# Designing a Minibinder Against a Sulfur Carrier Protein: A Worked Example

The target is the molybdopterin synthase sulfur carrier subunit from Dacini, a group of fruit flies; the sequence shown may be one domain of it. Proteins of this family carry sulfur on a C-terminal Gly-Gly tail for building the molybdenum cofactor.

Target sequence: MSCVAEDNLVEVKVLFFAKAREISGLSSTTFITEQHIHVSKLLNQICQKFAVDSIRDSCVIAINECYCDNLVNLQEGDEVAIIPAISGG

Starting design, a 67-residue minibinder: DEEEEEVDEFVEYTFRYLKDKGKDYEGFSEEFREELREIAREIVEYYSPEARERWARILVRVIEKRL

In silico complex, binder last:
């Protein structure tokens, strides 16, 4: 009922590597999202907001230096790394 | 250069891990290897050596998505 009952929002630090850094124009940024979220939804949100949709399906997400491919429990200040697949020329 | 040695060791550790998993990485192009080194360099710059093993497993995932 109250406005603060939009519970489990956390602010995380998003890190863009390689092609993701080039496309977004950012090496890092902050992002507010749901504390309990599926990795695919989190990736979609980040890609849509920071204009990296073109590589979304090829990216790996790491949270606090751990690979995650399912549901995650984010904490305030967590580091979310976006690492695209290597193109190989 | 001490940082480049760390990057080289990290990349070789990652490839050794792939070889132990039975993946054939000898077919990778030099361009592929250079892009992997770029990611590895960024990881080494940002993260402490304590995180090295965890990041090696992440790099394996990155390589596996290419395969």
């Amino acid at each position: 009922m109250s406005c603060v009952a939009e519970d489990n929002l956390v602010e995380v630090k998003v890190l863009f590597f390689a092609k993701a850094r080039e496309i977004s124009g950012l090496s890092s940024t902050t992002f507010i999202t749901e504390q309990h979220i599926h990795v695919s939804k989190l990736l979609n949100q980040i890609c849509q907001k920071f204009a990296v949709d073109s590589i979304r399906d090829s990216c790996v997400i790491a949270i606090n230096e751990c690979y995650c491919d399912n549901l995650v429990n984010l904490q305030e200040g967590d580091e979310v790394a976006i690492i695209p697949a290597i193109s190989g020329g | 250069d001490e940082e480049e040695e760390e990057v080289d060791e990290f990349v070789e550790y990652t490839f050794r891990y792939l070889k132990d998993k039975g993946k054939d990485y000898e077919g990778f192009s030099e361009e592929f290897r250079e892009e992997l080194r770029e990611i590895a360099r960024e990881i080494v710059e940002y993260y402490s050596p304590e995180a090295r093993e965890r990041w090696a497993r992440i790099l394996v995932r990155v390589i596996e998505k290419r395969l």

Every structure and every outcome below was computed by a prediction model; nothing was measured.

The starting design met the target through its second and third helices. Helix 2 ran beside the target's tail, where binder Glu35 hydrogen-bonded to Ser87 and to the backbone of Ser87 and Gly88. Further along, binder Glu42 formed a salt bridge with target Arg21, and binder Tyr46 hydrogen-bonded to target Lys13 and Glu79. Helix 3 covered the target's Val60, Ala62 and Glu65, with binder Lys65 reaching the backbone of Asp57 and Cys59. This design was the first reference. Each variant was compared with the current reference and replaced it only if predicted to bind better.

## 1. S29F, E35F and R54N

This variant combined three substitutions, S29F, E35F and R54N, and was predicted to bind much worse than the reference, which was kept. Binder Ser29, in a loop, had only grazed target Gly88. Glu35 held the tail through hydrogen bonds, and Arg54, on helix 3, paired with target Glu65. The model settled on no reliable placement, so the new contacts cannot be read. One plausible reason is that neither Phe35 nor Asn54 carries the charge it replaced, but the three effects cannot be separated.

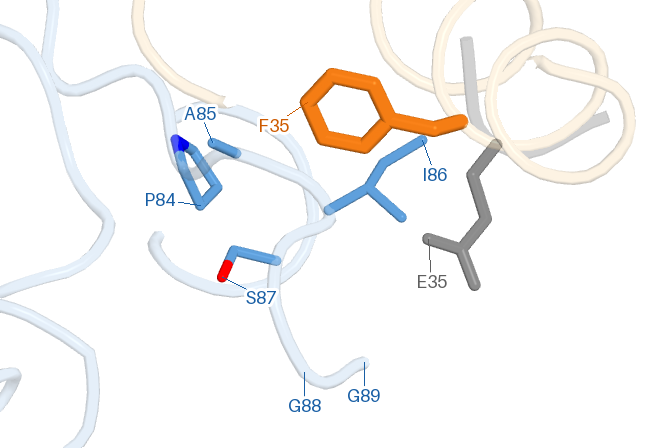
Close-up of E35F with target residues Ile86, Ser87 and Gly88; the old side chain is gray, the new one orange and the target's residues blue. In every panel, a dashed line is a polar contact in that particular model; the description keeps to bonds found in a majority of the models.

## 2. R54K and I58F

With R54K and I58F together, the variant was predicted to bind much worse, and the reference stayed. Both residues sit on helix 3. Binder Arg54 made a salt bridge with target Glu65, while Ile58 packed against target Ala62, Glu65 and Cys66. No dependable pose emerged. Lysine keeps the positive charge, so the larger phenylalanine may have crowded the surface, though the pair was not tested separately.

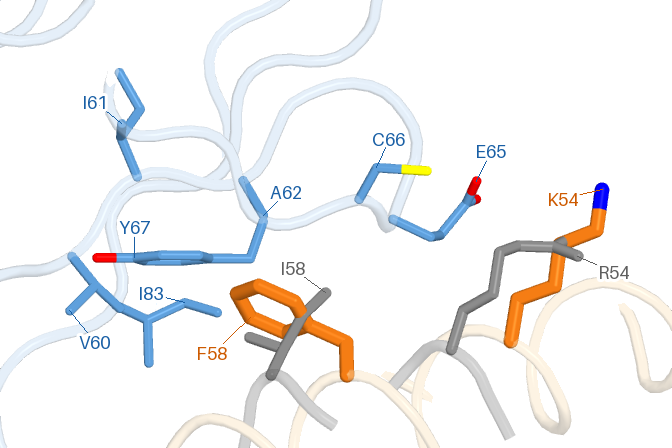
Close-up of I58F and R54K with target residues Ala62, Glu65 and Cys66.

## 3. E42V, Y46E and I58L

Substitutions E42V, Y46E and I58L gave a variant predicted to bind much worse than the unchanged reference. On helix 2, binder Glu42 had bonded to target Arg21 and the backbone of Ala18, and Tyr46 to Lys13 and Glu79. Ile58 lay over target Ala62. The complex was again not placed with confidence. Valine cannot pair with Arg21, and Glu46 would bring negative charge near target Glu79; either could have contributed.

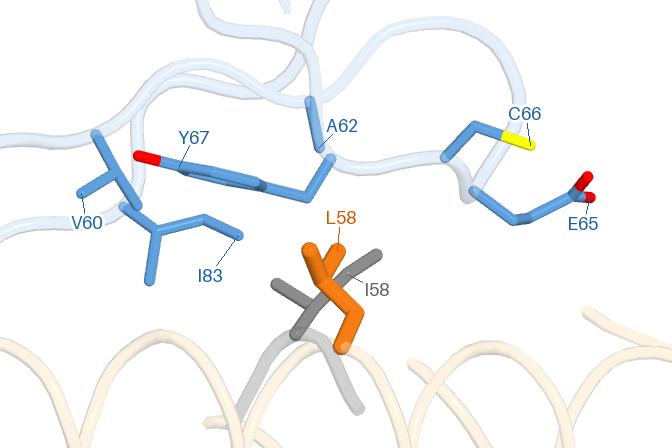
Close-up of I58L with target residues Ala62, Glu65 and Cys66.

## 4. E42Y

The single substitution E42Y was predicted to bind much worse, so the reference did not change. Binder Glu42 had packed on target Phe17, hydrogen-bonded to the backbone of Ala18 and formed a salt bridge with Arg21. The model found no trustworthy arrangement for the tyrosine version. Here the loss belongs to one position, and the likely reason is that tyrosine has no negative charge to offer Arg21.

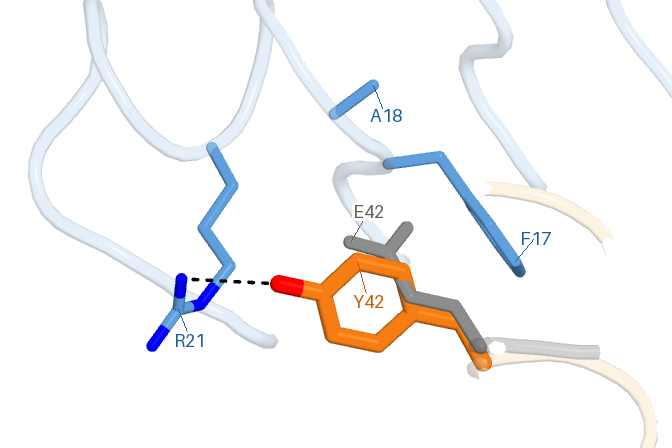
Close-up of E42Y with target residues Phe17, Ala18 and Arg21.

## 5. L36I and K65H

Joining L36I to K65H produced a variant predicted to bind worse, and the reference was retained. Binder Leu36, on helix 2, packed on target Ile86. Lys65, near the end of helix 3, hydrogen-bonded to the backbone of target Asp57 and Cys59 and lay along Ser58 and Val60. The new pose was too uncertain to interpret. Histidine is shorter than lysine and may not have reached as far, but L36I could share the blame.

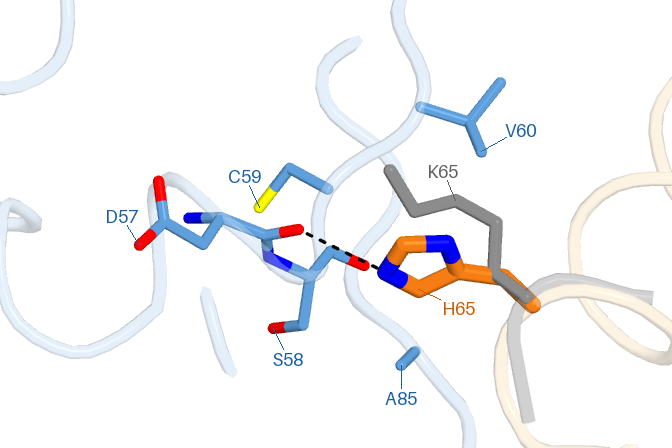
Close-up of K65H with target residues Asp57, Ser58, Cys59 and Val60.

## 6. E38Y

E38Y, alone, was predicted to bind about as well as the reference, which was not replaced. Binder Glu38, on helix 2, had sat near target Glu22, a pairing of like charges. Tyr38 packed on target Ala18 and hydrogen-bonded to Arg21 and Glu22. Removing the charge clash looks favorable on paper; the contacts do not explain why it brought no predicted gain.

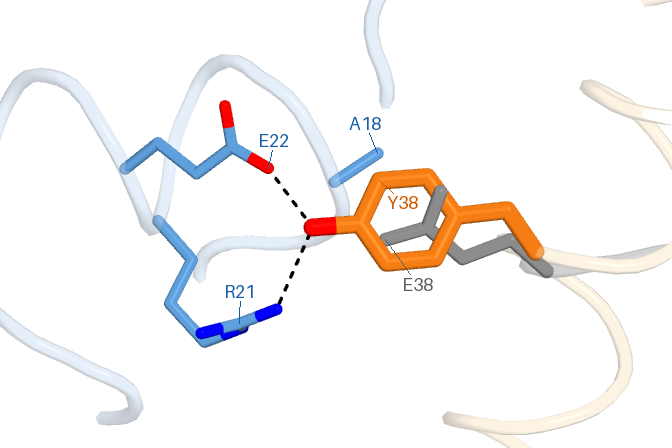
Close-up of E38Y with target residues Ala18, Arg21 and Glu22.

## 7. W55M

W55M, a single substitution on helix 3, was predicted to bind better and became the new reference. Binder Trp55 had packed on target Glu65 and Ile83; Met55 kept only Glu65. Elsewhere, binder Ile39, Ile43 and Tyr47 all came to pack on target Phe17, while Ile39 left Ile86 and Tyr47 lost its hydrogen bond to Glu79. The slimmer methionine may have let the binder settle closer to Phe17.

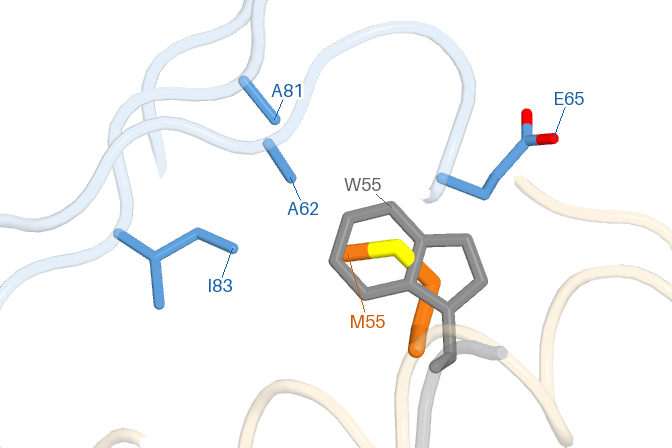
Close-up of W55M with target residues Glu65 and Ile83.

## 8. Y47L and E64I

The variant carrying Y47L and E64I was predicted to bind much worse, leaving the W55M reference in place. Binder Tyr47, in the loop after helix 2, had packed on target Phe17 and Glu65; Leu47 only grazed Glu65. Position 64 had no lasting target contact before or after. Neighboring Tyr46 also lost its contacts with target Lys13, Leu15 and Glu79. Leucine lacks the aromatic ring that had rested on Phe17, a possible reason, although E64I was present too.

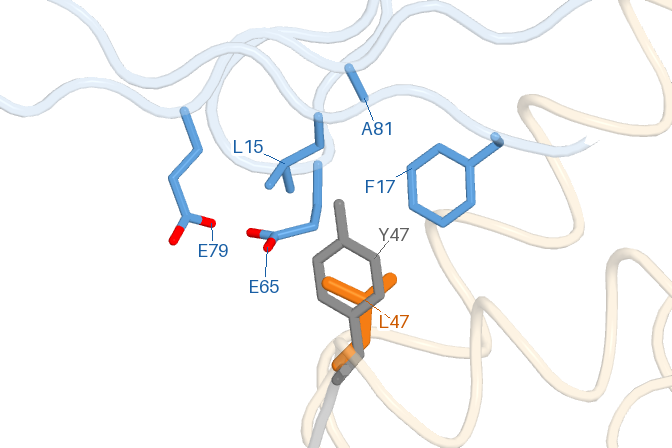
Close-up of Y47L with target residues Leu15, Phe17, Glu65 and Glu79.

## 9. R61H and R66S

Two helix 3 substitutions, R61H and R66S, were together predicted to bind better, and both were carried forward. Binder Arg61 had packed on target Tyr67, and His61 added Val60. Arg66 had packed on Ala85, whereas Ser66 packed on Ile86 and hydrogen-bonded to its backbone. Binder Glu35 also gained a hydrogen bond to the backbone of Gly88. A small polar serine probably suits the exposed backbone here, but the two substitutions were not separated.

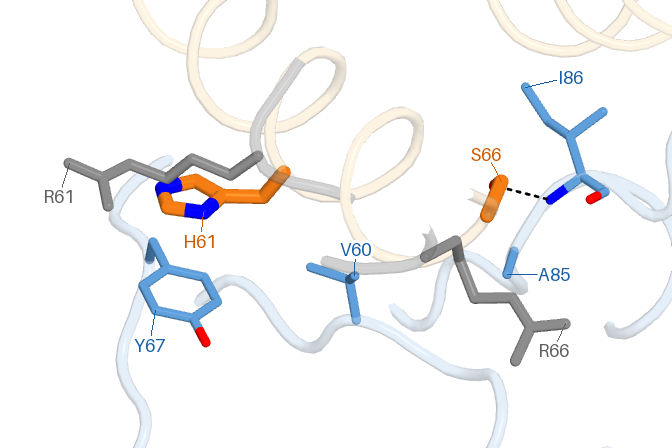
Close-up of R66S and R61H with target residues Val60, Tyr67, Ala85 and Ile86.

## 10. Y47L

Y47L on its own, in the updated reference, was predicted to bind much worse and was not kept. Binder Tyr47 had again packed on target Phe17 and Glu65, and Leu47 held only Glu65. Tyr46 shifted onto Phe17, losing Lys13 and Leu15, and binder Leu36 came away from Ile86. With no second substitution involved, the loss traces to position 47, consistent with a need for an aromatic ring.

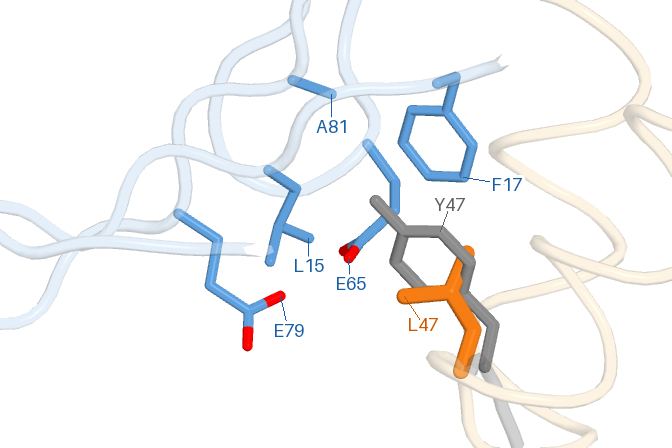
Close-up of Y47L with target residues Leu15, Phe17, Glu65 and Glu79.

## 11. E31Q, E35W and Y46A

E31Q, E35W and Y46A, all on helix 2, made a variant predicted to bind worse than the reference, which stood. Position 31 made only glancing contact either way. Binder Glu35 gave up its hydrogen bonds to target Ser87 and Gly88, as Trp35 merely packed on Ile86. Ala46 touched Phe17 but lost Lys13, Leu15 and Glu79. A new salt bridge from binder Glu45 to Arg21 did not make up for this. The lost polar groups at 35 and 46 offer a likely, though shared, explanation.

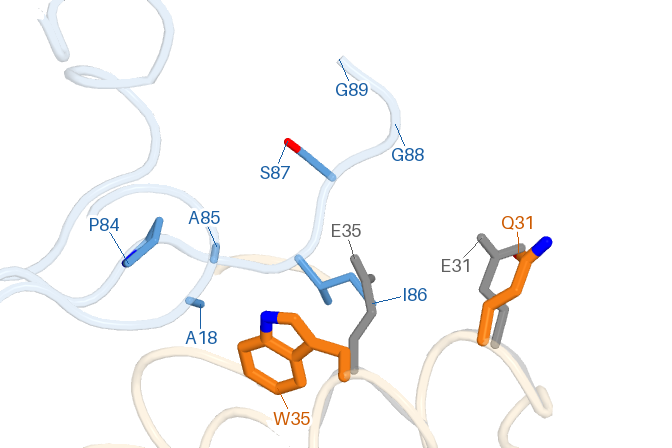
Close-up of E35W and E31Q with target residues Ile86, Ser87 and Gly88.

## 12. I39L

For I39L, binding was predicted to be about the same, and the reference was left alone. Binder Ile39, in the middle of helix 2, had packed on target Ala18, Ile83 and Ile86. Leu39 kept both isoleucines and exchanged Ala18 for Phe17. The two side chains are alike in size and greasiness, which probably explains the even result.

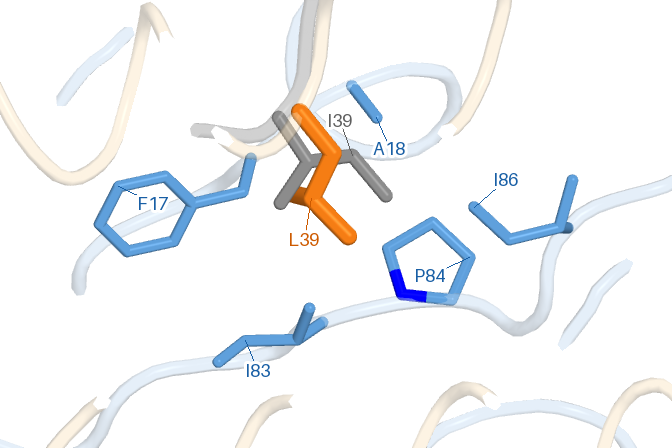
Close-up of I39L with target residues Phe17, Ala18, Ile83 and Ile86.

## 13. L36E, I43L and R54E

Combining L36E, I43L and R54E gave a variant predicted to bind much worse, so the reference held. Glu36 still packed on target Ile86, and Leu43 still packed on Phe17. Binder Arg54, however, had paired with target Glu65, and Glu54 only brushed it. Placing negative beside negative is the likeliest cause visible in the contacts, yet no single substitution was isolated.

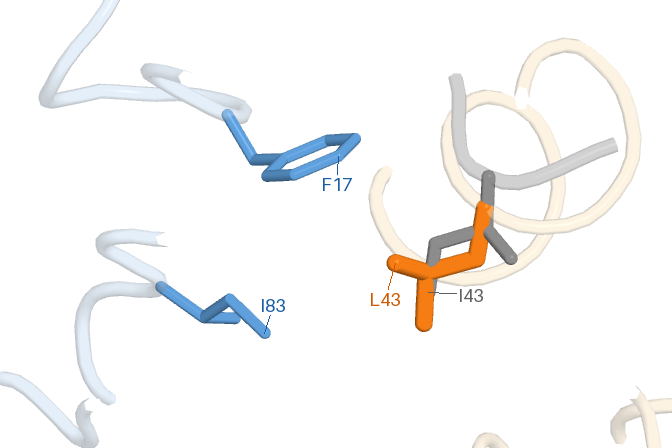
Close-up of I43L with target residues Phe17 and Ile83.

## 14. F32M, E35H and E42D

This helix 2 variant, with F32M, E35H and E42D, was predicted to bind worse; the reference remained. Met32 kept the contacts of Phe32 with target Ile86 and Gly88. His35 kept a hydrogen bond to the backbone of Ser87 but lost those to its side chain and to Gly88. Asp42 preserved the salt bridge with Arg21 and the bond to Ala18. The clearest loss was at 35, where histidine lacks glutamate's negative charge, but the result belongs to all three.

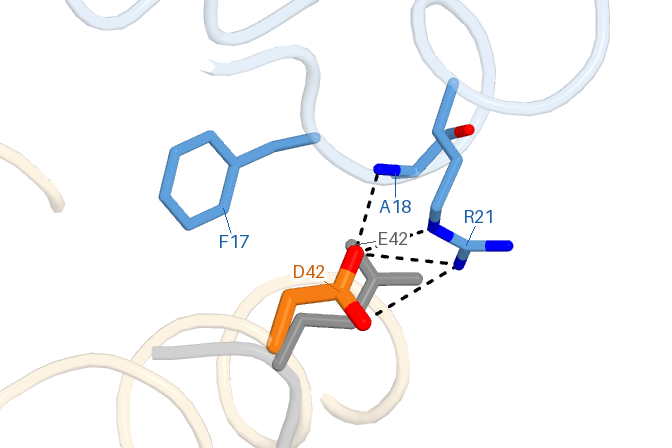
Close-up of E42D with target residues Phe17, Ala18 and Arg21.

## 15. F32M, Y46K and S66A

F32M, Y46K and S66A together were predicted to bind worse, and none was adopted. Met32 again matched Phe32's contacts. Lys46 packed on target Phe17 but lost Lys13, Leu15 and Glu79, and Ala66 lost the hydrogen bond to the backbone of Ile86. Binder Glu38 gained a salt bridge with Arg21, without rescuing the variant. Lysine's positive charge near target Lys13 may have hurt, alongside the missing serine hydroxyl.

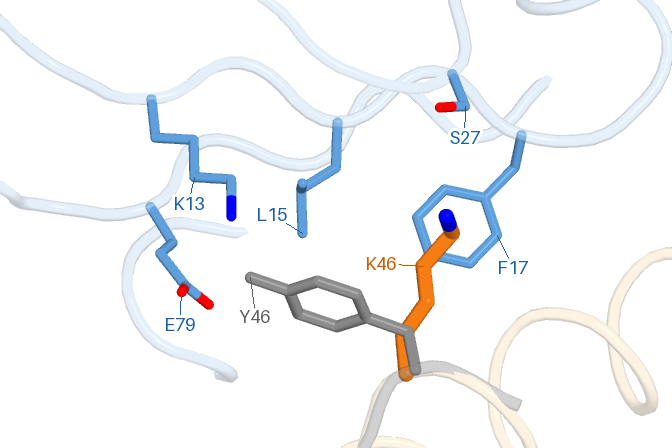
Close-up of Y46K with target residues Lys13, Leu15, Phe17 and Glu79.

## 16. I39K and E42T

With I39K and E42T, the variant was predicted to bind worse than the reference, which was kept. Lys39 still packed on target Ile83 and Ile86 and gained a hydrogen bond to the backbone of Pro84. Thr42 retained only Phe17, losing both the Ala18 backbone and Arg21. Threonine is uncharged and cannot replace that salt bridge, a probable factor, though I39K may also have contributed.

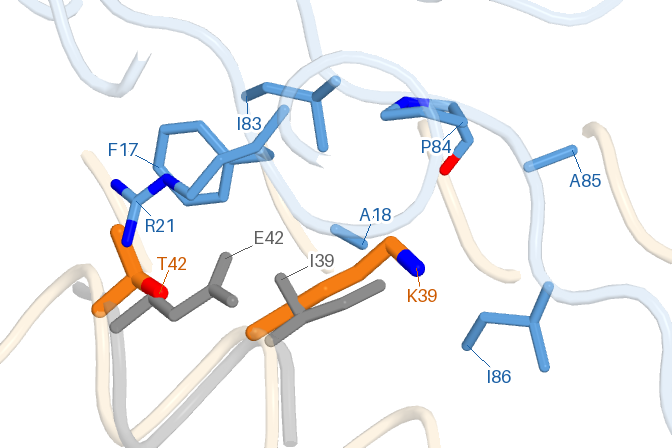
Close-up of I39K and E42T with target residues Phe17, Ala18, Arg21 and Pro84.

## 17. I63W

I63W, tested singly, was predicted to bind worse, so the reference was unchanged. Binder Ile63, on helix 3, had barely met target Ile86, and Trp63 did no more. The differences lay elsewhere: binder Ile58 lost Ala62 and Tyr67, and Ile39 traded Ile86 for Phe17. Tryptophan's bulk may have nudged the helix out of place.

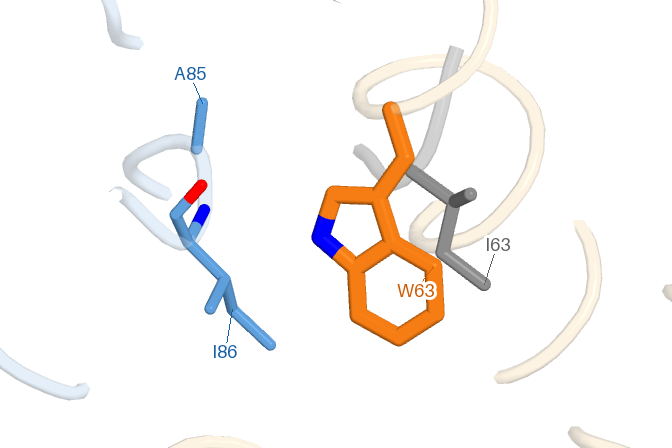
Close-up of I63W with target residues Ala85 and Ile86.

## 18. Y13K, F28L and I58V

The variant with Y13K, F28L and I58V was predicted to bind better and replaced the reference. Binder positions 13, on helix 1, and 28, in a loop, had no lasting target contact before or after. Val58 packed only on target Ala62, where Ile58 had also reached Glu65, Cys66 and Tyr67. Fewer contacts do not explain a gain, and the three substitutions were not separated.

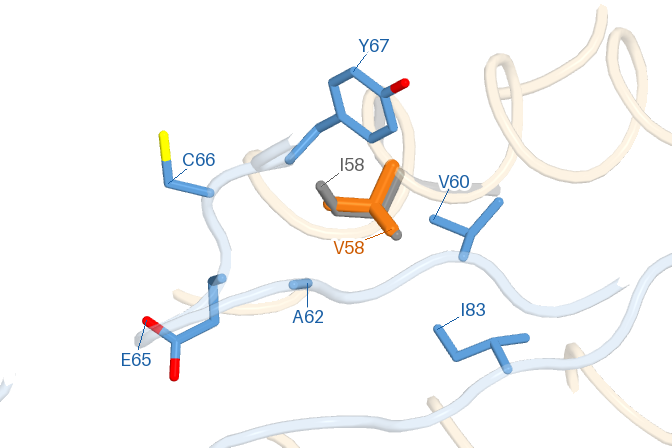
Close-up of I58V with target residues Ala62, Glu65, Cys66 and Tyr67.

## The final design

The last reference was the best design overall. It carried Y13K, F28L, W55M, I58V, R61H and R66S, was predicted to bind much better than the starting design, and was placed with confidence.

Final sequence: DEEEEEVDEFVEKTFRYLKDKGKDYEGLSEEFREELREIAREIVEYYSPEARERMARVLVHVIEKSL

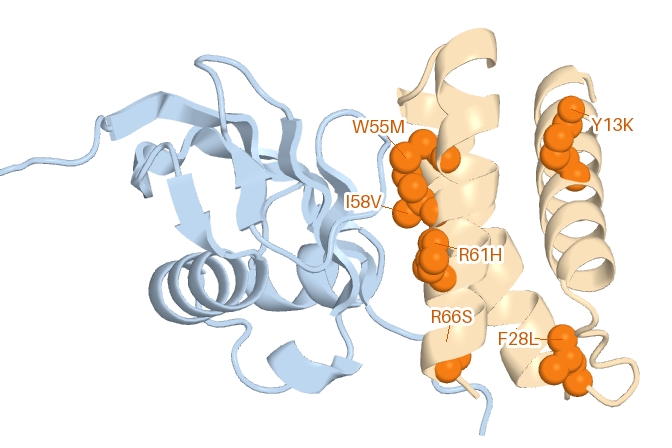
The whole final complex, with the target pale blue, the binder pale orange and the side chains that differ from the start as orange spheres.

## What this target wants from a binder

The predictions favored a helix 2 that is acidic where it meets the tail and Arg21. Glutamate at 35 hydrogen-bonded to Ser87 and Gly88, and Phe, Trp and His there all appeared in losing combinations. Glutamate at 42 answered Arg21: tyrosine alone lost heavily, while Val, Thr and even Asp lost in company. Between them, position 39 wanted a greasy side chain, with Ile and Leu about equal.

At the end of helix 2, tyrosines were favored. Y47L failed by itself, and Glu, Ala and Lys at 46 each featured in variants that lost. On helix 3, arginine at 54 suited target Glu65; Asn, Lys and Glu all fell short, always alongside other substitutions. Lysine at 65 reached the target's backbone, and its one replacement, histidine, lost together with L36I.

Size also mattered on helix 3. Methionine at 55 outdid tryptophan directly, and tryptophan at 63 did harm. Valine at 58 and serine at 66 belonged to winning combinations, so their own shares remain uncertain. The predictions therefore favor keeping the charged pairs and the two tyrosines, using modest side chains on helix 3, and avoiding bulky aromatics there or uncharged replacements opposite Arg21.